The target is an Hsp20/alpha crystallin family protein from a Lentisphaerota bacterium, and the binder is a nanobody, numbered sequentially along its chain. A prediction model, rather than any experiment, supplies every structure and binding outcome described here.

Target sequence: MRFIMTDSANKITSNQSAIENIEIMPPVDILEDNEAFTMHFEVPGSNASSVKLEVENGILSLECASTLRRGKRPVLFKRIFRLSRAVDVNKITAKSADGVLTLVLPKAEHVKPIKIAVS

Starting nanobody: QVQLQESGGGLVQPGGSLRLSCAASGSISNLESIGWYRQDPGKGRELVALIFSDGILLYAGSVKGRFTISRDNAKNTVYLEMSSLKPEDTAVYYCNASVRIGRYRLQSFWGQGTQVTVSS

Folding the sequences together gives this model.
């Protein structure tokens, strides 16, 4: 960590004027069963408070700040992904642990297998 | 591995047109998305346009109606037709592909970029 200094007037720092993020599109593992899709994003140095997740019109948008640096440049994870129409977007859950962001994307009830009873 | 090579950038006057090309090679049979991002110096990289594997197109609001993304599967090439160019379209344009590697993994690849400059 570099020196931390408090400047009062003007609030101009070299970090904001001279240093831009290194933007990385994180890799993701996508698993599927009859109930849900599960996504595991590799986002080292992130935590739940640094994650911004949005779904609009079937498009998932991820933005996630990281404590990682490349030189002086902070890492920012960004990803856009088109969700299957089978996903119930109102039931998506997310958790962050150990540098992995895990999304569970439950399938809508009408797309799951229907068991037909035979008598 | 996936290799992406952009071309077609250059200097153009406001109101002009350009066509960018992105030639894709390597292991691209499981392409999930391919398209274009752009970056001004000192700013973040923003989405311009994407084609998803289901054929759905996505455009940034700032370019909708002026830019058209298309794909020639026979040539493994993606195009960005840019018209009515404005000074704010000045940026390095990057091709990006998201490809399924193996059974579960989705991984992205970037080209090296092509400069577009719009000025009089």
């Amino acid at each position: 960590m570099r020196f931390i200094m408090t400047d009062s007037a003007n609030k101009i720092t070299s970090n904001q004027s001279a240093i831009e993020n290194i933007e990385i599109m994180p890799p993701v593992d996508i698993l599927e069963d009859n109930e849900a899709f599960t996504m595991h994003f590799e986002v080292p140095g992130s935590n739940a408070s640094s994650v911004k997740l949005e779904v609009e019109n079937g498009i998932l948008s991820l933005e996630c700040a990281s404590t990682l640096r490349r030189g002086k440049r902070p890492v920012l994870f960004k990803r856009i992904f088109r969700l299957s129409r089978a996903v119930d977007v109102n039931k998506i859950t997310a958790k962050s642990a150990d540098g992995v962001l895990t999304l569970v994307l439950p399938k809508a009830e009408h797309v799951k297998p229907i068991k037909i009873a035979v008598s | 591995q996936v290799q992406l090579q952009e071309s077609g950038g250059g200097l153009v006057q406001p109101g002009g047109s350009l066509r960018l090309s992105c030639a894709a090679s390597g292991s691209i049979s499981n392409l999930e998305s391919i398209g274009w991002y752009r970056q001004d110096p000192g700013k973040g990289r923003e989405l311009v346009a994407l084609i998803f594997s289901d054929g759905i197109l996505l455009y940034a609001g700032s370019v909708k109606g002026r830019f058209t993304i298309s794909r020639d599967n026979a040539k493994n090439t993606v195009y960005l037709e840019m018209s009515s160019l404005k000074p704010e379209d000045t940026a390095v344009y990057y091709c990006n592909a998201s490809v399924r590697i193996g059974r579960y993994r989705l991984q992205s690849f970037w080209g090296q970029g092509t400069q577009v400059t719009v000025s009089s």

The site takes in the target's stretch from Glu20 to Leu31, the strand from Lys78 to Arg82, and Glu42 and Ile59. The nanobody's CDR3 runs alongside target Val28 and Ile30, CDR2 faces Ile59 and Arg82, and framework residues Tyr37 and Trp110 rest against Met25. Each mutant is compared with its parent, the best design up to that point.

The double mutant F52W, R105P is predicted to diminish binding sharply. In the parent, Phe52 lies against target Ile59 and Arg82, while Arg105 touches Pro27 and forms salt bridges with Asp29 and Glu42. The mutant cannot be placed reliably on the target. Tryptophan adds bulk, and proline removes a charge and constrains the backbone, so either could be responsible.

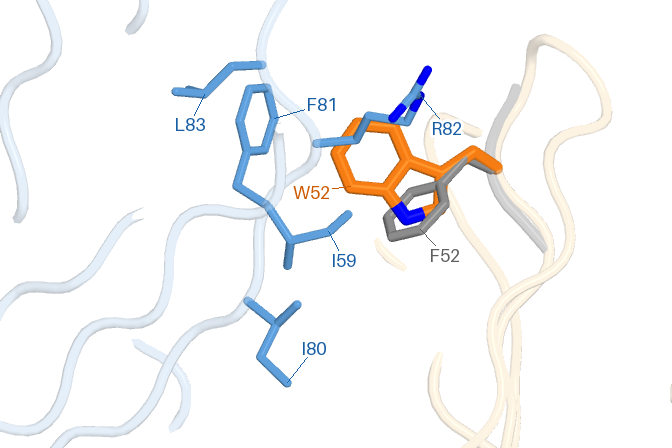
F52W laid onto the parent's pose near target Ile59, Phe81 and Arg82, with the old side chain gray, the new one orange and target residues blue. Here and below, any dashes link polar atoms that lie close in one sampled model; the discussion ignores those that don't recur across predictions.

F52N is predicted to destabilize the complex severely, again leaving no trustworthy binding mode. A small polar amide probably cannot replace the phenyl ring's cover over target Ile59 and the aliphatic stem of Arg82.

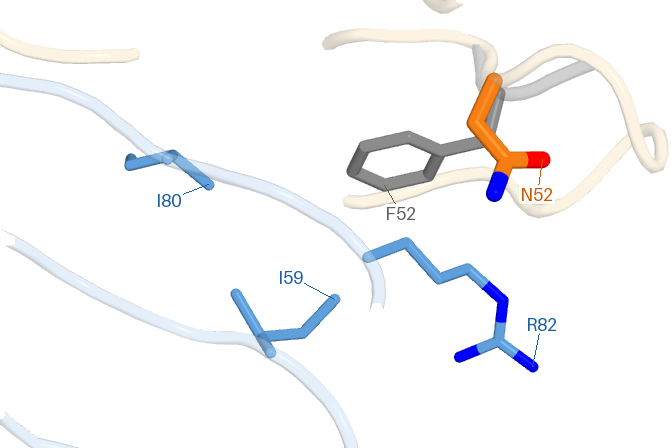
F52N laid onto the parent's pose near target Ile59, Ile80 and Arg82.

Together, D54E and Q107E are predicted to diminish binding greatly. Glu54 keeps the salt bridge to target Arg82 and also leans against that side chain. Glu107 grazes Arg79, where glutamine had no lasting contact, and the nanobody settles differently. These contacts do not explain the loss, and neither mutation can be singled out.

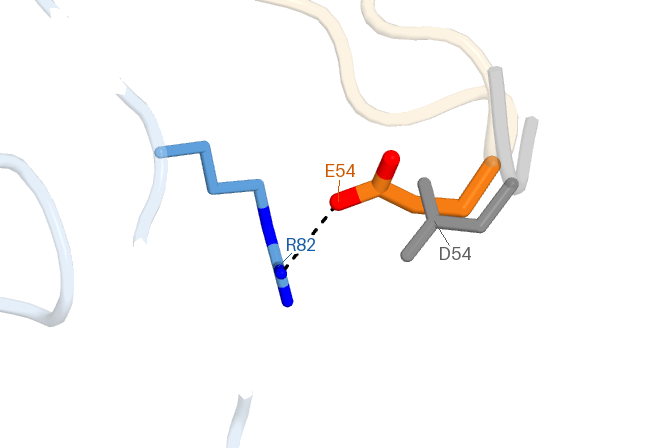
D54E beside target Arg82.

The pair E32D, Q107L is predicted to boost binding and becomes the parent. Neither old side chain held a steady contact, whereas Asp32 in CDR1 now brushes target Phe81 and Leu107 sits against Pro27. Leucine against a proline ring buries nonpolar surface, a plausible source of the gain, although the two mutations are not tested separately.

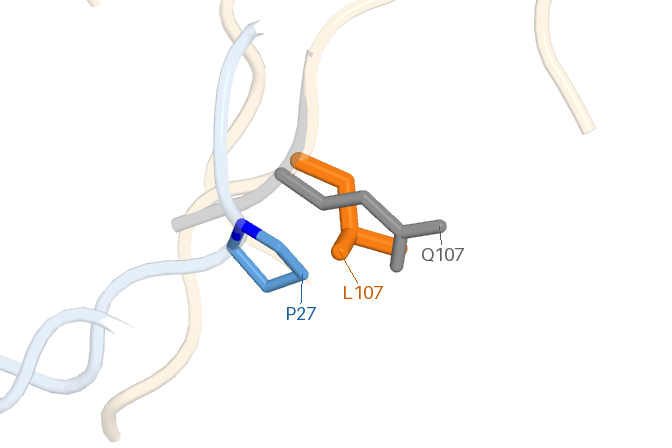
Q107L beside target Pro27.

With I56V, predicted binding is essentially unchanged, and the parent stays. Valine meets target Arg82 as isoleucine does, despite some repositioning of the nanobody, so the extra carbon seems dispensable.

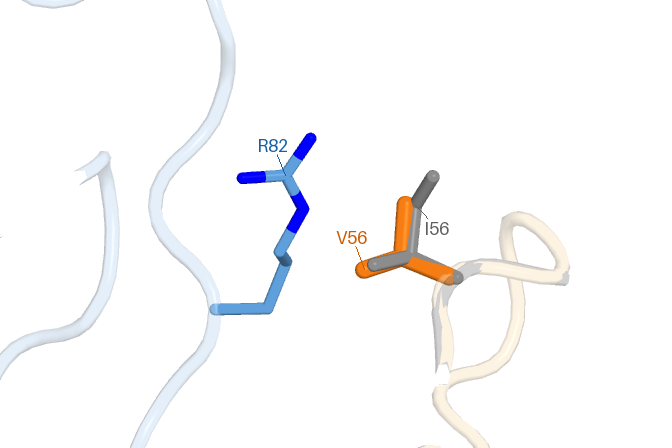
I56V beside target Arg82, with the old binder laid onto the new pose.

S98D is predicted to destabilize the complex. The serine's hydrogen bond to target Arg79 becomes a salt bridge, but the binder's Leu106 loses its contact with Ile30. A charge is costly to strip of water, and here the new ion pair may not repay that cost and the lost packing.

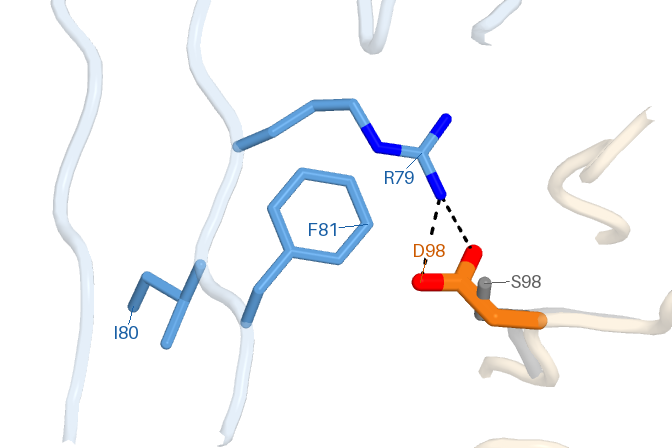
S98D near target Arg79, Ile80 and Phe81.

S108A is predicted to stabilize the complex and is carried forward. Both side chains touch target Met25, so no new contact accounts for the gain. The binder's Tyr37, Asn96 and Trp110 also surround this methionine, and a methyl group probably suits that largely nonpolar enclosure better than a hydroxyl.

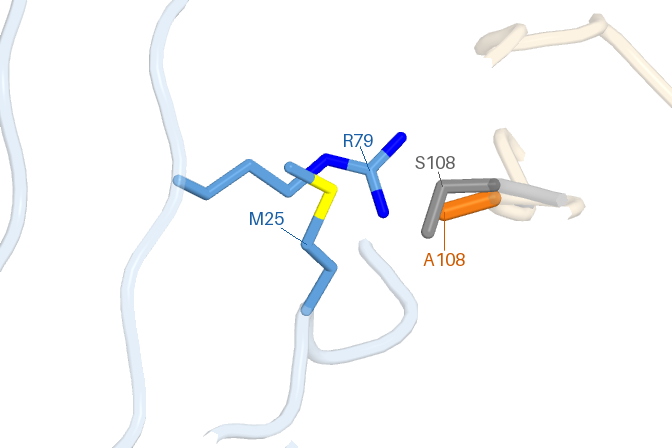
S108A near target Met25 and Arg79.

L57T makes no appreciable difference to predicted binding and is not kept. Neither residue at this CDR2 position engages the target consistently. A backbone hydrogen bond between the binder's Arg45 and target Lys78 disappears, apparently at little cost.

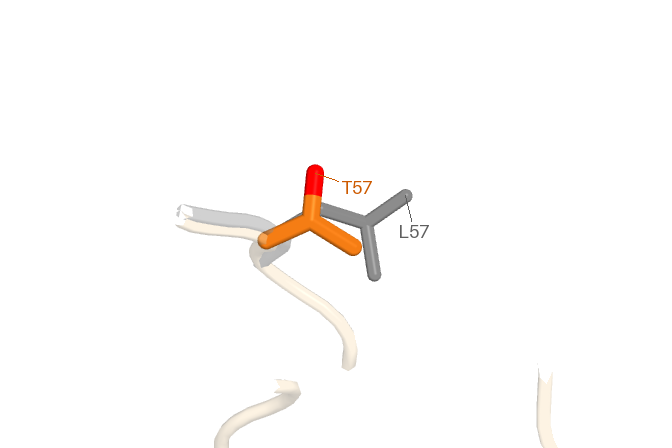
L57T, with no target residue close enough to be drawn.

Combining Y104W with R105Q is predicted to diminish binding steeply. Trp104 preserves the tyrosine's backbone hydrogen bond with target Ile30 and its contact with Leu31. Gln105, however, gives up both salt bridges, to Asp29 and Glu42, and only skims Val28 and Asp29. The missing charge is the likelier cause, though the tryptophan cannot be cleared.

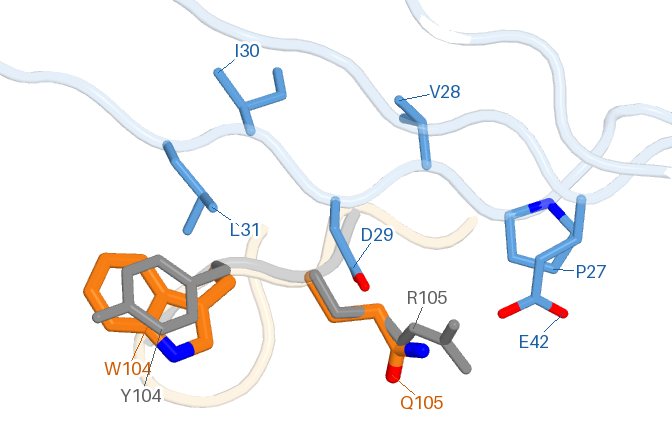
Y104W and R105Q near target Asp29, Ile30, Leu31 and Glu42.

R105Y is predicted to destabilize the complex markedly. The tyrosine lies against target Pro27, Asp29 and Glu42 and hydrogen-bonds to Glu42, while the nanobody moves and its Tyr104 gains contact with Ile30. Both salt bridges are gone, however. This single mutation suggests that neutral contacts cannot replace a positive charge beside the two carboxylates.

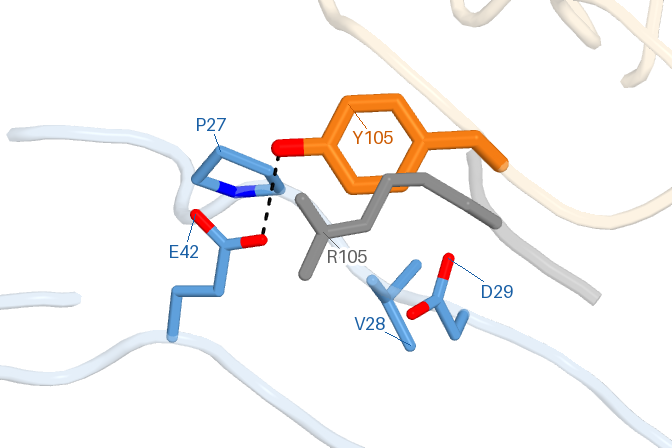
R105Y near target Pro27, Asp29 and Glu42.

For D32E with R105D, the prediction is a large drop in binding. The parent's Asp32 lightly touches target Phe81 and its Arg105 pairs with Asp29 and Glu42, but the mutant has no dependable placement. Glu32 merely restores the starting residue, so suspicion falls on Asp105, which would set a third negative charge beside the target's two.

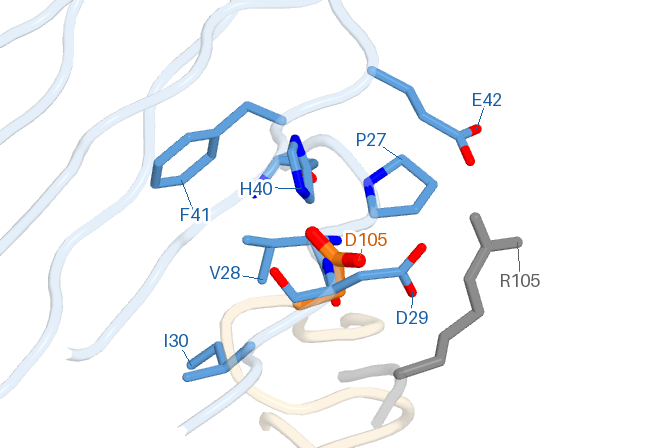
R105D laid onto the parent's pose near target Asp29, His40 and Glu42.

A108I is predicted to diminish binding. Isoleucine still touches target Met25 and also reaches Arg79, and contacts appear between binder Lys43 and target Glu20 and between binder Leu58 and target Phe3. Meanwhile, the binder's Asn96 leaves Met25, and its Arg45 loses backbone hydrogen bonds to Glu23 and Lys78. The branched side chain seems too bulky for a space that alanine fits.

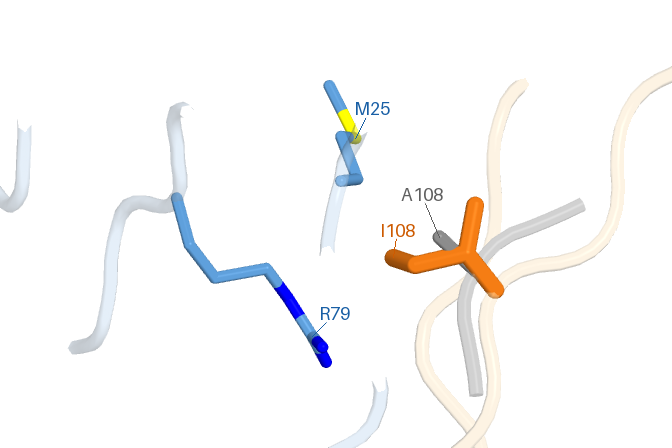
A108I near target Met25 and Arg79.

The mutant carrying D54L and I56L is predicted to destabilize the complex drastically. Both parent residues contact target Arg82, Asp54 through a salt bridge, and without them no credible arrangement emerges. Losing the ion pair is a reasonable explanation, but the altered branching at position 56 may contribute.

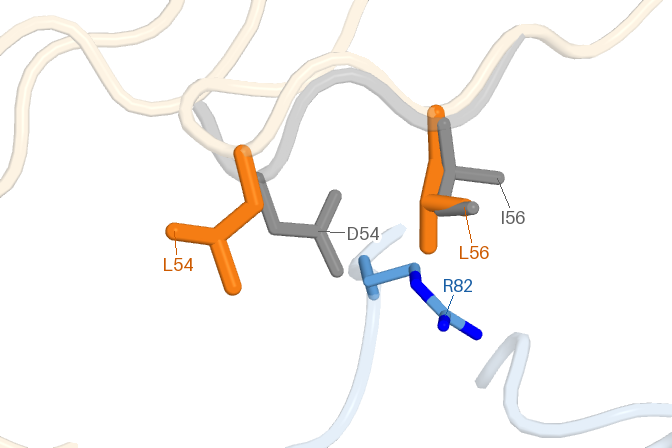
D54L and I56L laid onto the parent's pose beside target Arg82.

L58F is predicted to diminish binding. Leucine in this CDR2 position only grazes target Ile59 and Ile80, whereas phenylalanine presses against Ile59. The binder's Leu50 also gains contact with Ile80, and its Leu106 adds a backbone hydrogen bond to Arg79. These gains leave the poorer outcome unexplained.

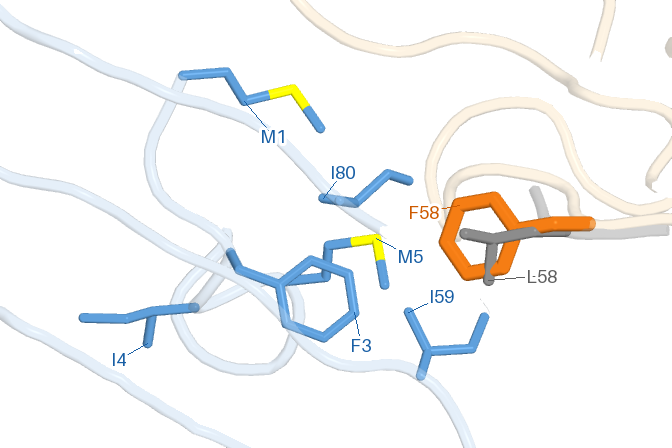
L58F near target Phe3, Ile59 and Ile80.

Y104F leaves the predicted stability of the complex about level, so the parent is retained. The backbone hydrogen bond with target Ile30 and the contact with Leu31 both persist, suggesting that the tyrosine hydroxyl adds little.

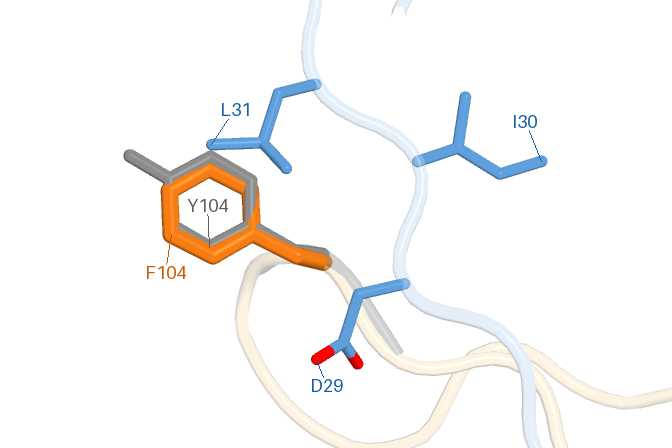
Y104F near target Asp29, Ile30 and Leu31.

L106Y is predicted to boost binding, and this mutant takes over as parent. Tyrosine keeps the leucine's backbone hydrogen bond with target Val28 and its contacts with Ile30 and Phe81. It adds a backbone hydrogen bond to Arg79, while the binder's Phe52 now reaches Ile80. An aromatic ring probably fills the hydrophobic space between the two target strands more completely.

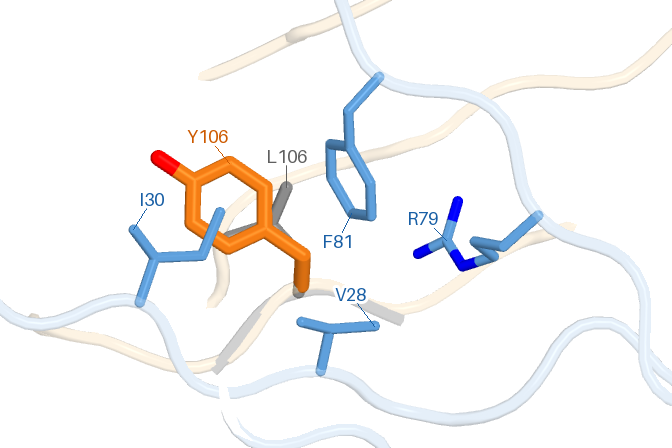
L106Y among target Val28, Ile30, Arg79 and Phe81.

Y106F is predicted to bind about as well as its parent, which keeps its place. Phenylalanine reproduces the tyrosine's contacts with target Val28, Ile30, Arg79 and Phe81, which points to the ring, rather than the hydroxyl, as the advantage over leucine.

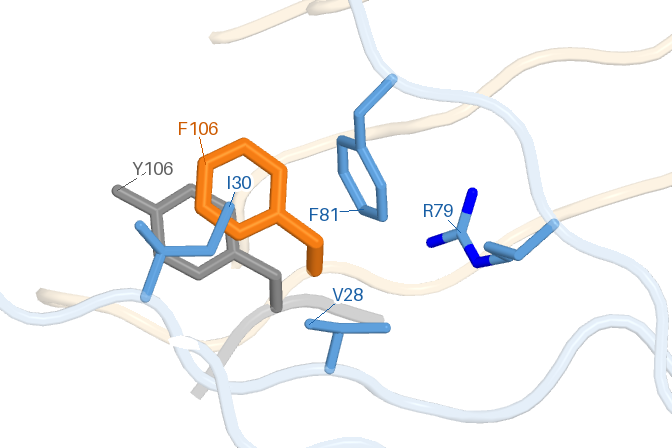
Y106F among target Val28, Ile30, Arg79 and Phe81.

S98Q is predicted neither to stabilize nor to destabilize the complex noticeably, and it is not adopted. Glutamine retains the hydrogen bond to target Arg79, lies against Arg79 and Phe81, and hydrogen-bonds to the Ile80 backbone. Those gains may be offset in CDR2, where Phe52 loses target Ile80 and Asp54 no longer nestles against Arg82.

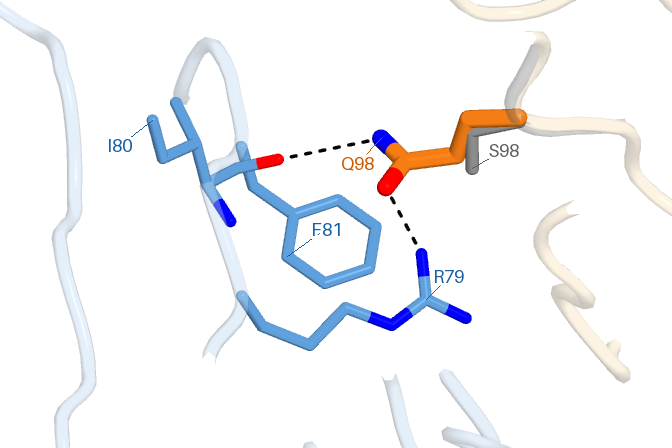
S98Q near target Arg79, Ile80 and Phe81.

The best design overall carries E32D, L106Y, Q107L and S108A. It is predicted to bind far better than the starting nanobody, and its interface is modelled with confidence.

Final nanobody: QVQLQESGGGLVQPGGSLRLSCAASGSISNLDSIGWYRQDPGKGRELVALIFSDGILLYAGSVKGRFTISRDNAKNTVYLEMSSLKPEDTAVYYCNASVRIGRYRYLAFWGQGTQVTVSS

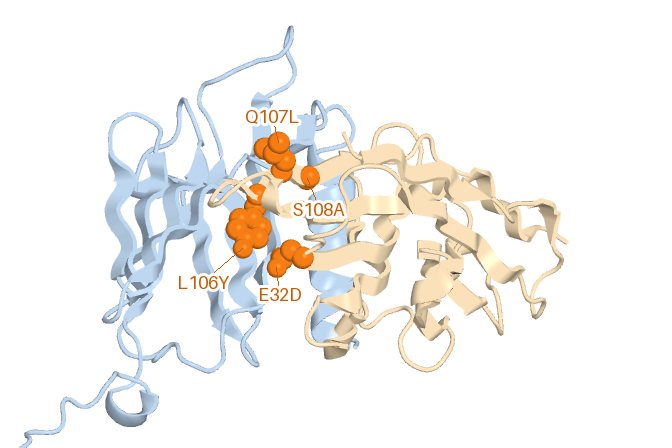
The final complex, with the target pale blue, the binder pale orange and the side chains that differ from the start as orange spheres.

For this target, the predictions favor a CDR3 that pairs through its backbone at positions 104 and 106 with target Ile30 and Val28, and that presents arginine at 105 to Asp29 and Glu42. Either tyrosine or phenylalanine serves at 104, against Leu31, and at 106, against Ile30 and Phe81. Leucine at 107 over Pro27 is favored in company with Asp32. Position 108 prefers a small nonpolar side chain beside Met25, and 98 a neutral hydrogen-bonding partner for Arg79. In CDR2, the preferred arrangement around target Ile59 and Arg82 is Phe52, Asp54 and isoleucine or valine at 56, while 57 accepts leucine or threonine.

The predictions argue against giving up the positive charge at 105, and against asparagine at 52, phenylalanine at 58, aspartate at 98 and isoleucine at 108. Added contacts are a poor guide on their own, since several mutants gain them and are still expected to bind less well.